Scientist: The target is a hemerythrin-like domain-containing protein from Catellatospora, with this sequence: MSDANPSHDVVDHLRAQHHQISEVLAQLRSAPSIARGELFEQLVSFLAVHEQAERQVVAPYLDWQVPLVPGWRPMLAELARGGIADPGFRPRLEALCGTFAEHTAYVEREEFARLRRTVPGDLLRRLAEQL

The starting minibinder is: DDDDDDDDDDEKDFMILVFKAFISFLMKKLRTTTDPEERKRLIILIRKLQEVFLEALDKSDDGRKFFKGGETDVSDIFFVLFRIFFKVFKK

Predicted starting complex, target first:
């Protein structure tokens, strides 16, 4: 890295958020029922923060062809309404995992590469500081 | 009109869910934190979060357009404040 401390740009920061959310999802999938409540609250918090980071920091530098429409909002609402003991919890969680995996695959393949090609590196590092 | 406004209802429900999760996390942190300065910062953060959320709810009474697509300033400030908190308490 070219700086005195390894500088992460905004793409590195967003990828780290993807990893954090993936870890919570994995923990939630394997957790006993009594641990699901806290993990679900953590998931909601991480997804909300991540959605805002993408919407406010990244979206102004993206082409308008890419929809950053989160499909997980109604899925989270439905999970919250049904409760962690509901027989539908696991299929709904698996659907959410699929939706999130599709999101990360798309933005990491398309939009993060575009950002690094089209936005100067100094600006990408400054955007990371806003996160 | 109500059956066509599912996106607005989902966004409001999501905001309430997020607020509950944030408050729950901060209250749990406050219960285990003994450093007086950290406790003071947590209390200020909780009060600020509550104030921003209550203001957002007040503007969203039935005659207001708080959750329409074109005006999101309060929501954005709300999530910016949480992002700052999340960075501080990541560790």
């Amino acid at each position: 890295m070219s700086d005195a401390n390894p500088s992460h740009d905004v793409v590195d920061h967003l990828r780290a958020q993807h990893h954090q959310i993936s870890e919570v999802l994995a923990q939630l999938r394997s957790a006993p029922s009594i641990a699901r409540g806290e993990l679900f609250e953590q998931l909601v918090s991480f997804l909300a923060v991540h959605e805002q980071a993408e919407r406010q920091v990244v979206a102004p530098y993206l082409d308008w062809q890419v929809p950053l429409v989160p499909g997980w909002r109604p899925m989270l609402a439905e999970l919250a309404r049904g409760g962690i003991a509901d027989p539908g919890f696991r299929p709904r969680l698996e659907a959410l995992c699929g939706t999130f995996a599709e999101h990360t695959a798309y933005v990491e393949r398309e939009e993060f590469a575009r950002l690094r090609r089209t936005v100067p590196g100094d600006l990408l590092r400054r955007l990371a500081e806003q996160l | 009109d109500d059956d066509d406004d599912d996106d607005d209802d989902d966004e409001k429900d999501f905001m309430i869910l997020v607020f509950k999760a944030f408050i729950s996390f901060l209250m749990k942190k406050l219960r285990t934190t003994t450093d007086p300065e950290e406790r003071k910062r947590l209390i200020i953060l909780i009060r600020k979060l509550q104030e921003v959320f209550l203001e957002a709810l007040d503007k969203s009474d039935d005659g207001r357009k708080f959750f329409k697509g074109g005006e999101t300033d309060v929501s954005d400030i709300f999530f910016v404040l949480f992002r700052i908190f999340f960075k501080v308490f990541k560790k």

Colleague: Every structure and every effect on binding described here comes from computation rather than measurement.

Scientist: What does Phe14Tyr do in the binder's first helix?

Colleague: Predicted binding is improved, and this mutant becomes the reference, the design to beat. Phe14 lies against the target's Ala48, Arg73 and Leu76. Tyrosine keeps the latter two contacts and adds a hydrogen bond to target Glu51, a plausible benefit of its hydroxyl. The pose also shifts, and binder Asp10 gains a salt bridge with target Arg81.

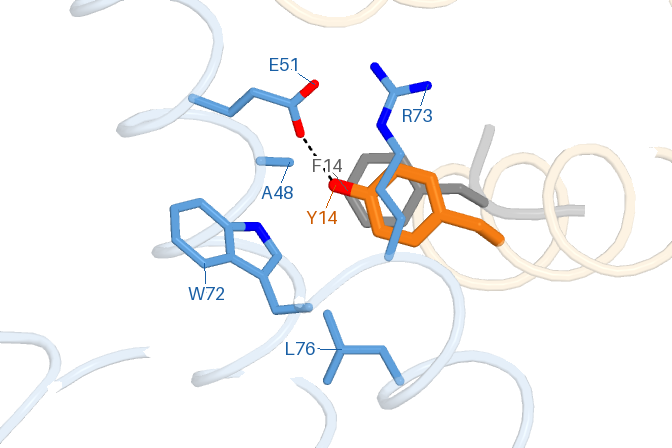
Phe14Tyr is shown with the old side chain gray, the new one orange, and target Ala48, Glu51, Trp72, Arg73 and Leu76 blue. Throughout, dashed lines are the polar contacts of just the one model drawn; the text goes by what most predictions agree on, which may be fewer bonds.

Scientist: What about Asp13Glu, Phe78Trp, Phe86His and Lys91Trp together?

Colleague: Predicted binding is essentially unchanged, so the reference stays. At the binder's tip, Trp91 reaches a target patch including Ile21, Phe46 and Val49, whereas lysine has no stable partner. In the third helix, however, Trp78 loses target Ala48 and His86 loses target Val49. Binder Glu13 preserves the salt bridge to target Arg81. Gains and losses may cancel.

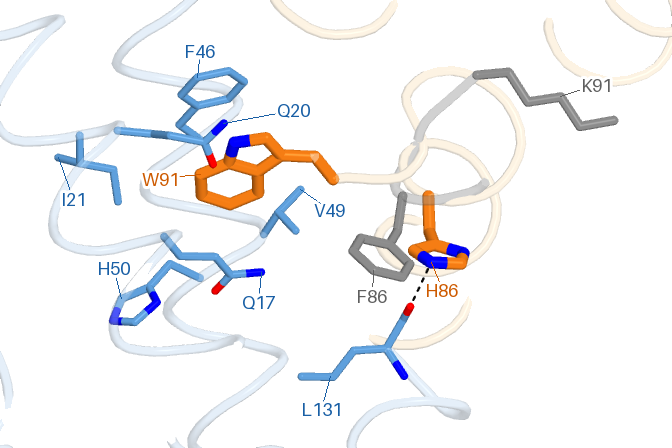
Lys91Trp and Phe86His appear near target Ile21, Phe46, Val49 and Leu131, with the old binder laid onto the new pose.

Scientist: And Lys12Arg, Phe22Met, Phe25Val and Phe82Val?

Colleague: This mutant is predicted to strengthen binding, and all four swaps enter the reference. In the first helix, Val25 meets target Glu41 and Gln42, which the phenylalanine does not steadily touch. Binder Met22 gives up target Ala48 but gains a backbone hydrogen bond to target Ser45. In the third helix, Val82 adds target Ala48 while keeping Val49 and Gln52. Binder position 12 has no lasting contact either way. Removing bulky rings may let the helices settle closer, but no single swap can take the credit.

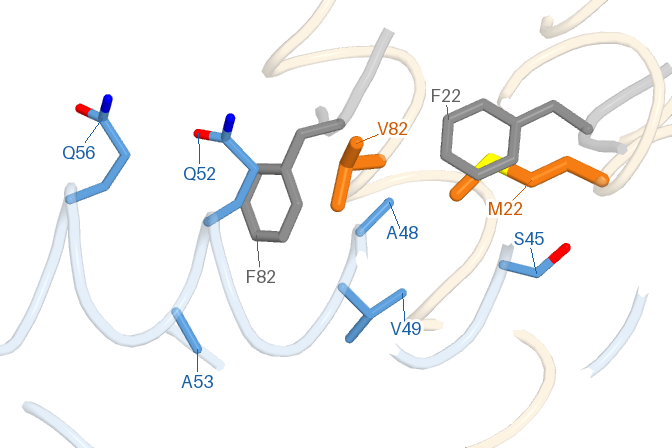
Phe82Val and Phe22Met are shown with target Ser45, Ala48, Val49 and Gln52.

Scientist: How do Lys28Arg and Leu42Ile fare?

Colleague: They leave predicted binding about the same and are not kept. Like lysine, binder Arg28 touches target Glu38 and pairs its positive charge with target Glu41. Its extra hydrogen bond to the Glu38 backbone brings no evident benefit. Binder position 42, in the second helix, stays off the interface.

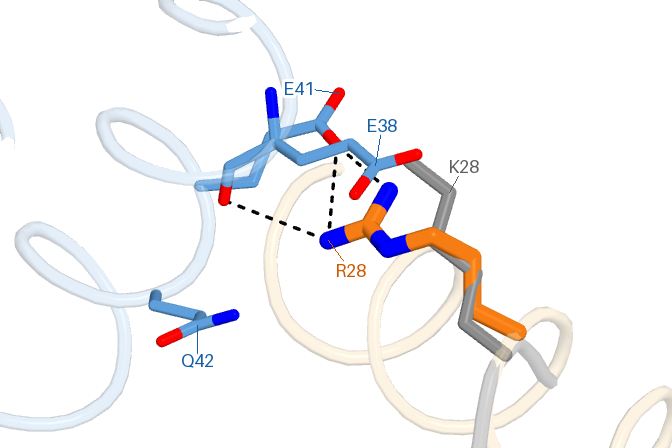
Lys28Arg is shown beside target Glu38, Glu41 and Gln42.

Scientist: What happens with Lys90Trp in the binder's tail?

Colleague: Predicted binding is effectively unchanged, and lysine stays. Lys90 hydrogen-bonds to the target backbone at Glu129 and Leu131, while tryptophan instead rests against target Gln17, Gln20, Phe46 and Val49. This looks like an even trade between two sites.

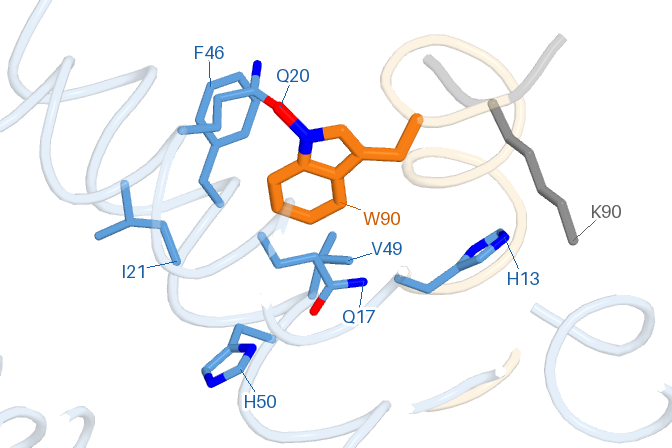
Lys90Trp appears with target Gln17, Gln20, Phe46 and Val49.

Scientist: What about Glu11Leu, Tyr14Asn, Leu17Ala and Met22Ala?

Colleague: Predicted binding is greatly reduced, so none is adopted. In the reference, binder Tyr14 contacts target Arg73, binder Met22 meets target Ser45, and binder Leu17 covers the target's hydrophobic Val44, Leu76 and Ala80. Binder Glu11 has no regular partner. Shortening three contacting side chains probably strips away much of the first helix's packing, but the mutant cannot be placed reliably, so its contacts are unknown.

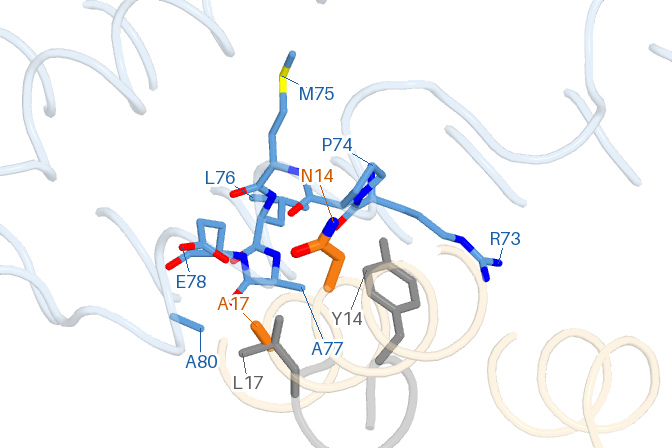
Leu17Ala and Tyr14Asn are laid onto the earlier design's pose, near target Arg73, Leu76 and Ala80.

Scientist: And Arg83Asp with Phe86Gln, in the third helix?

Colleague: The pair improves predicted binding and joins the reference. Binder Gln86 keeps target Val49 but lets go of Leu131, while position 83 has no stable contact before or after. Elsewhere, binder Phe78 gains target Glu51, and binder Lys90 loses contacts at the target's end. These changes do not clearly explain the gain.

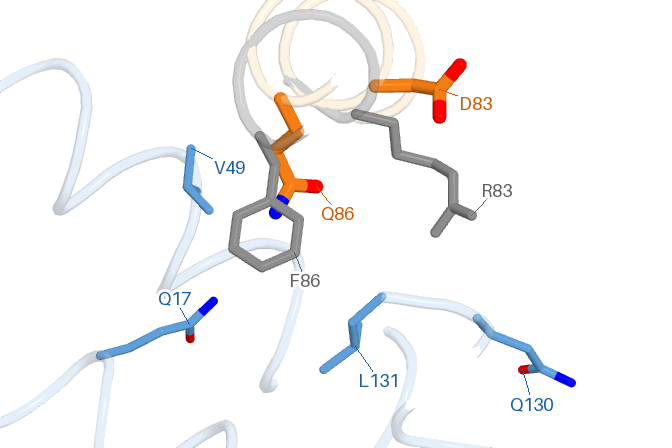
Phe86Gln and Arg83Asp are shown with target Gln17, Val49, Gln130 and Leu131.

Scientist: Does Lys48Gly matter?

Colleague: Predicted binding is about the same, and the reference keeps lysine. Neither residue at this second-helix position engages the target. Glycine can destabilize a helix, though no cost to predicted binding shows here.

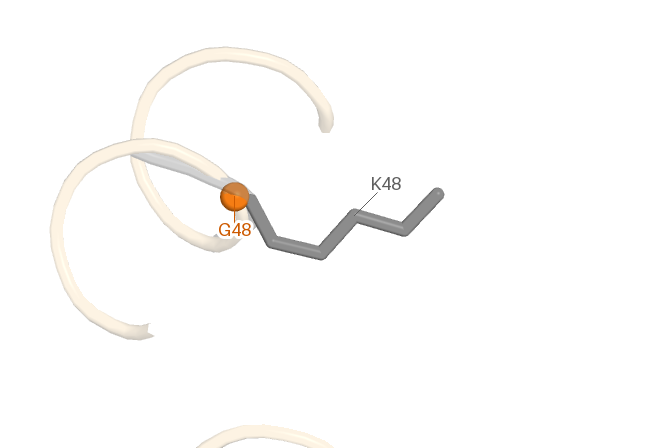
Lys48Gly is shown with no target residue close enough to be drawn.

Scientist: What does Phe85Tyr do?

Colleague: It leaves predicted binding unchanged and is set aside. Either ring reaches from the third helix to target Ser45 and Val49, and the added hydroxyl finds no hydrogen-bond partner on the target.

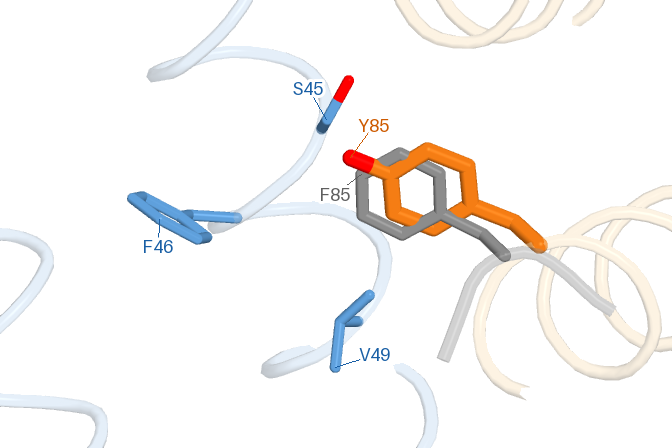
Phe85Tyr appears beside target Ser45, Phe46 and Val49.

Scientist: How about Tyr14Leu, Val25Thr, Lys28Tyr and Gln86Trp?

Colleague: They are predicted to weaken binding sharply, so the reference stands. No trustworthy pose emerges, leaving only inference from the old contacts. The binder loses its ring against target Arg73 and its charge opposite target Glu41. It also puts a more polar residue by target Gln42 and a much larger one by target Val49. Any of these could contribute.

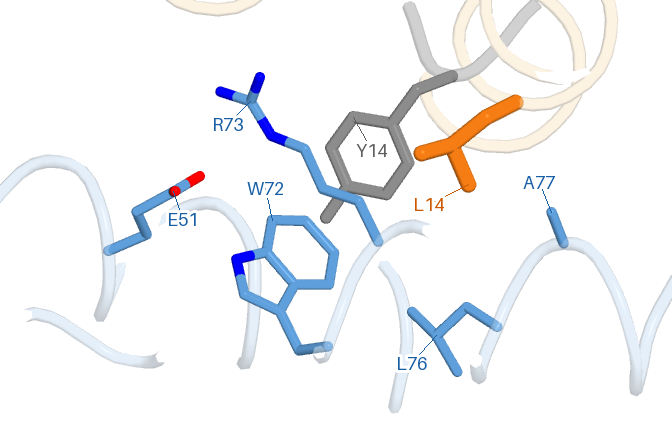
Tyr14Leu is shown with target Glu51, Trp72, Arg73 and Leu76.

Scientist: And Phe79Tyr?

Colleague: Predicted binding holds level, and phenylalanine stays. This third-helix ring touches target Gln52 and Gln56, while tyrosine retains only Gln52, suggesting that the Gln56 contact is dispensable.

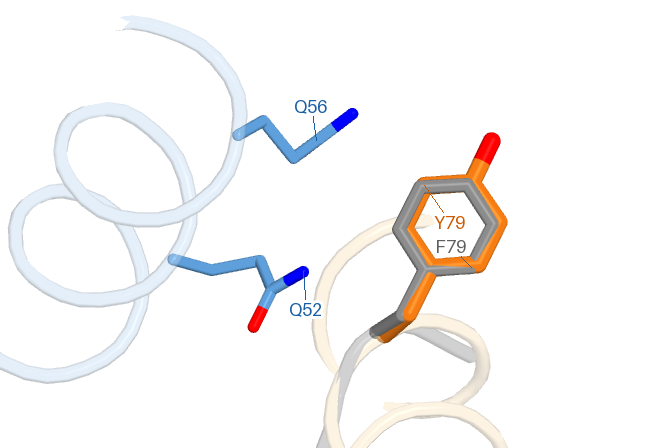
Phe79Tyr appears with target Gln52 and Gln56.

Scientist: What comes of Ala21Met?

Colleague: Predicted binding is reduced, so alanine remains. Binder Ala21 sits in the first helix against target Glu41 and Val44. Methionine touches both and reaches target Phe40 too, but more contact need not mean a better fit. Its length may hold the helices apart.

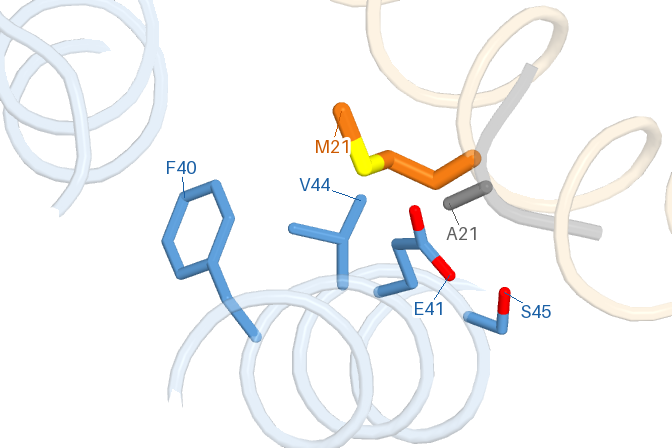
Ala21Met is shown against target Phe40, Glu41, Val44 and Ser45.

Scientist: What about Tyr14Ala, Ala21Leu, Val25Phe and Phe78Tyr?

Colleague: Predicted binding is greatly reduced, and the mutant is dropped. The binder shifts, with Tyr78 meeting target Arg73 in place of Ala48, Glu51 and Gln52. Binder Leu17 loses target Leu76, and binder Val18 loses target Ala48. Binder Ala14 still touches target Arg73, but without a ring. Extra bulk at binder positions 21 and 25 may force the shift, although the swaps cannot be separated.

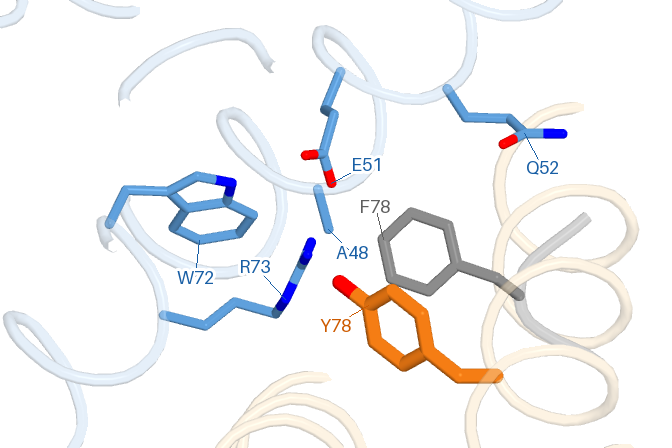
Phe78Tyr appears among target Ala48, Glu51, Gln52, Trp72 and Arg73.

Scientist: How do Val25Ile, Lys28Arg, Lys48Gln and Phe79Tyr compare?

Colleague: Predicted binding is essentially unchanged, so none carries forward. Binder Ile25 keeps valine's partners, and binder Gln48 stays clear of the target. Binder Arg28 adds a salt bridge to target Glu38, and binder Tyr79 hydrogen-bonds to target Glu51 and Gln52. Such polar bonds may only repay the cost of displacing water.

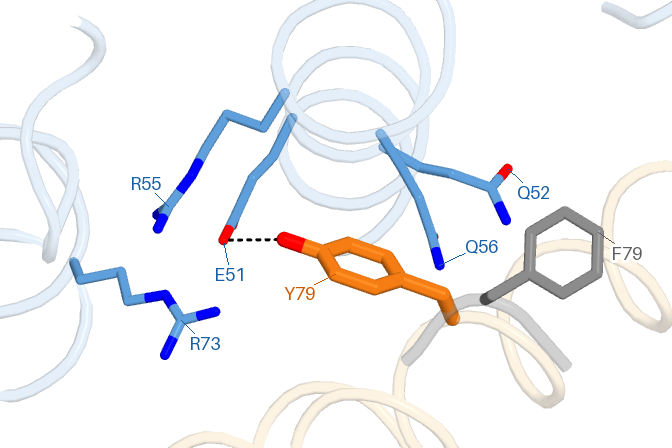
Phe79Tyr is shown with target Glu51, Gln52, Arg55, Gln56 and Arg73.

Scientist: And Phe79Gln?

Colleague: There is no real change in predicted binding, and the reference holds. Glutamine gives up the ring's contact with target Gln52 but hydrogen-bonds to target Gln56. This polar patch apparently does not require an aromatic partner.

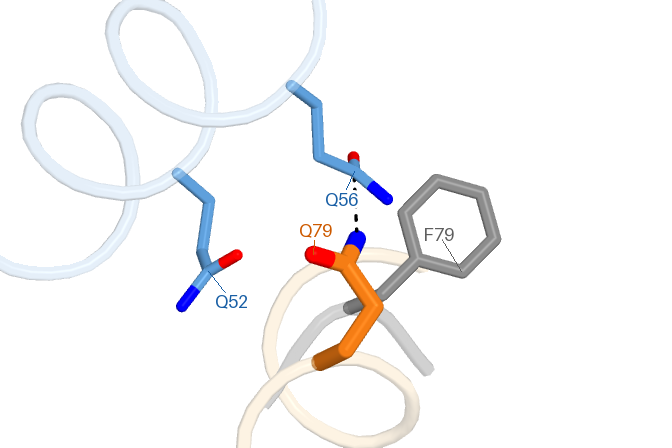
Phe79Gln appears beside target Gln52 and Gln56.

Scientist: What does Ala21Asn do together with Phe79Arg?

Colleague: The pair is predicted to weaken binding and is not kept. Binder Asn21 still meets target Glu41 and Val44, while binder Arg79 keeps only target Gln52. Binder Met22, Ser24 and Val25 lose packing against target Ser45, Glu41 and Gln42, respectively. That fits crowding at position 21, though the arginine may also contribute.

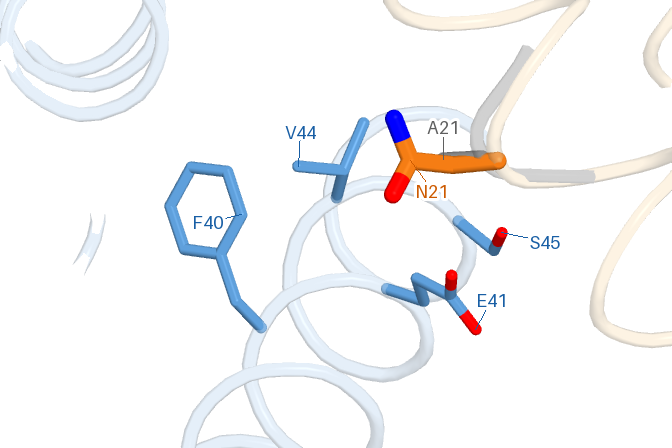
Ala21Asn is shown with target Phe40, Glu41, Val44 and Ser45.

Scientist: Which design comes out best overall?

Colleague: The one carrying Lys12Arg, Phe14Tyr, Phe22Met, Phe25Val, Phe82Val, Arg83Asp and Phe86Gln. Its predicted binding is greatly improved over the start, and its interface is modelled with confidence. Its sequence is: DDDDDDDDDDERDYMILVFKAMISVLMKKLRTTTDPEERKRLIILIRKLQEVFLEALDKSDDGRKFFKGGETDVSDIFFVLVDIFQKVFKK

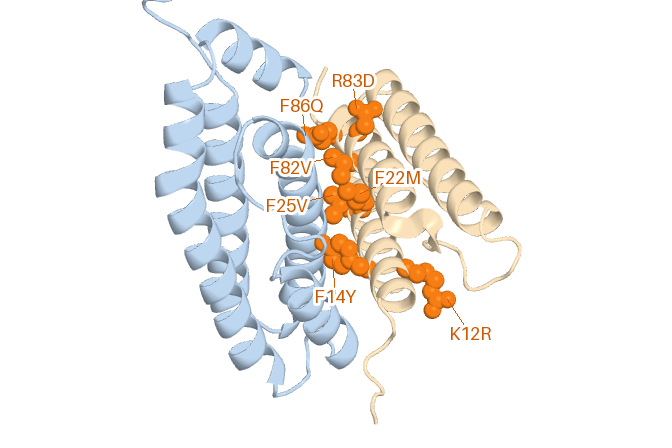
The whole final complex shows the target in pale blue and the binder in pale orange, with side chains that differ from the start as orange spheres.

Scientist: So what does this target want from a binder?

Colleague: The predictions favor two helices fitted closely along the target's Glu38 to Gln56 stretch. On the binder's first helix, they favor Tyr14 against target Arg73, although its early hydrogen bond to target Glu51 does not persist. Hydrophobic Leu17 and Val18 on that helix cover target Leu76, Ala80 and Ala48. Further along, the binder does best with a small Ala21, Met22 by target Ser45, valine or isoleucine at 25, and Ser24 plus a positive residue at 28 facing target Glu41.

On the third helix, Phe78, compact Val82, an aromatic residue at 85 and Gln86 cover the surface around target Ala48, Val49 and Gln52. Binder position 79 accepts phenylalanine, tyrosine or glutamine.

The predictions argue against enlarging binder position 21. Every mutant that removes the ring at 14 also fares far worse, though that lesson, like many of these preferences, rests on grouped swaps. Tail tryptophans and extra polar bonds at the edges bring no predicted gain, so preserving the close central fit appears to matter most.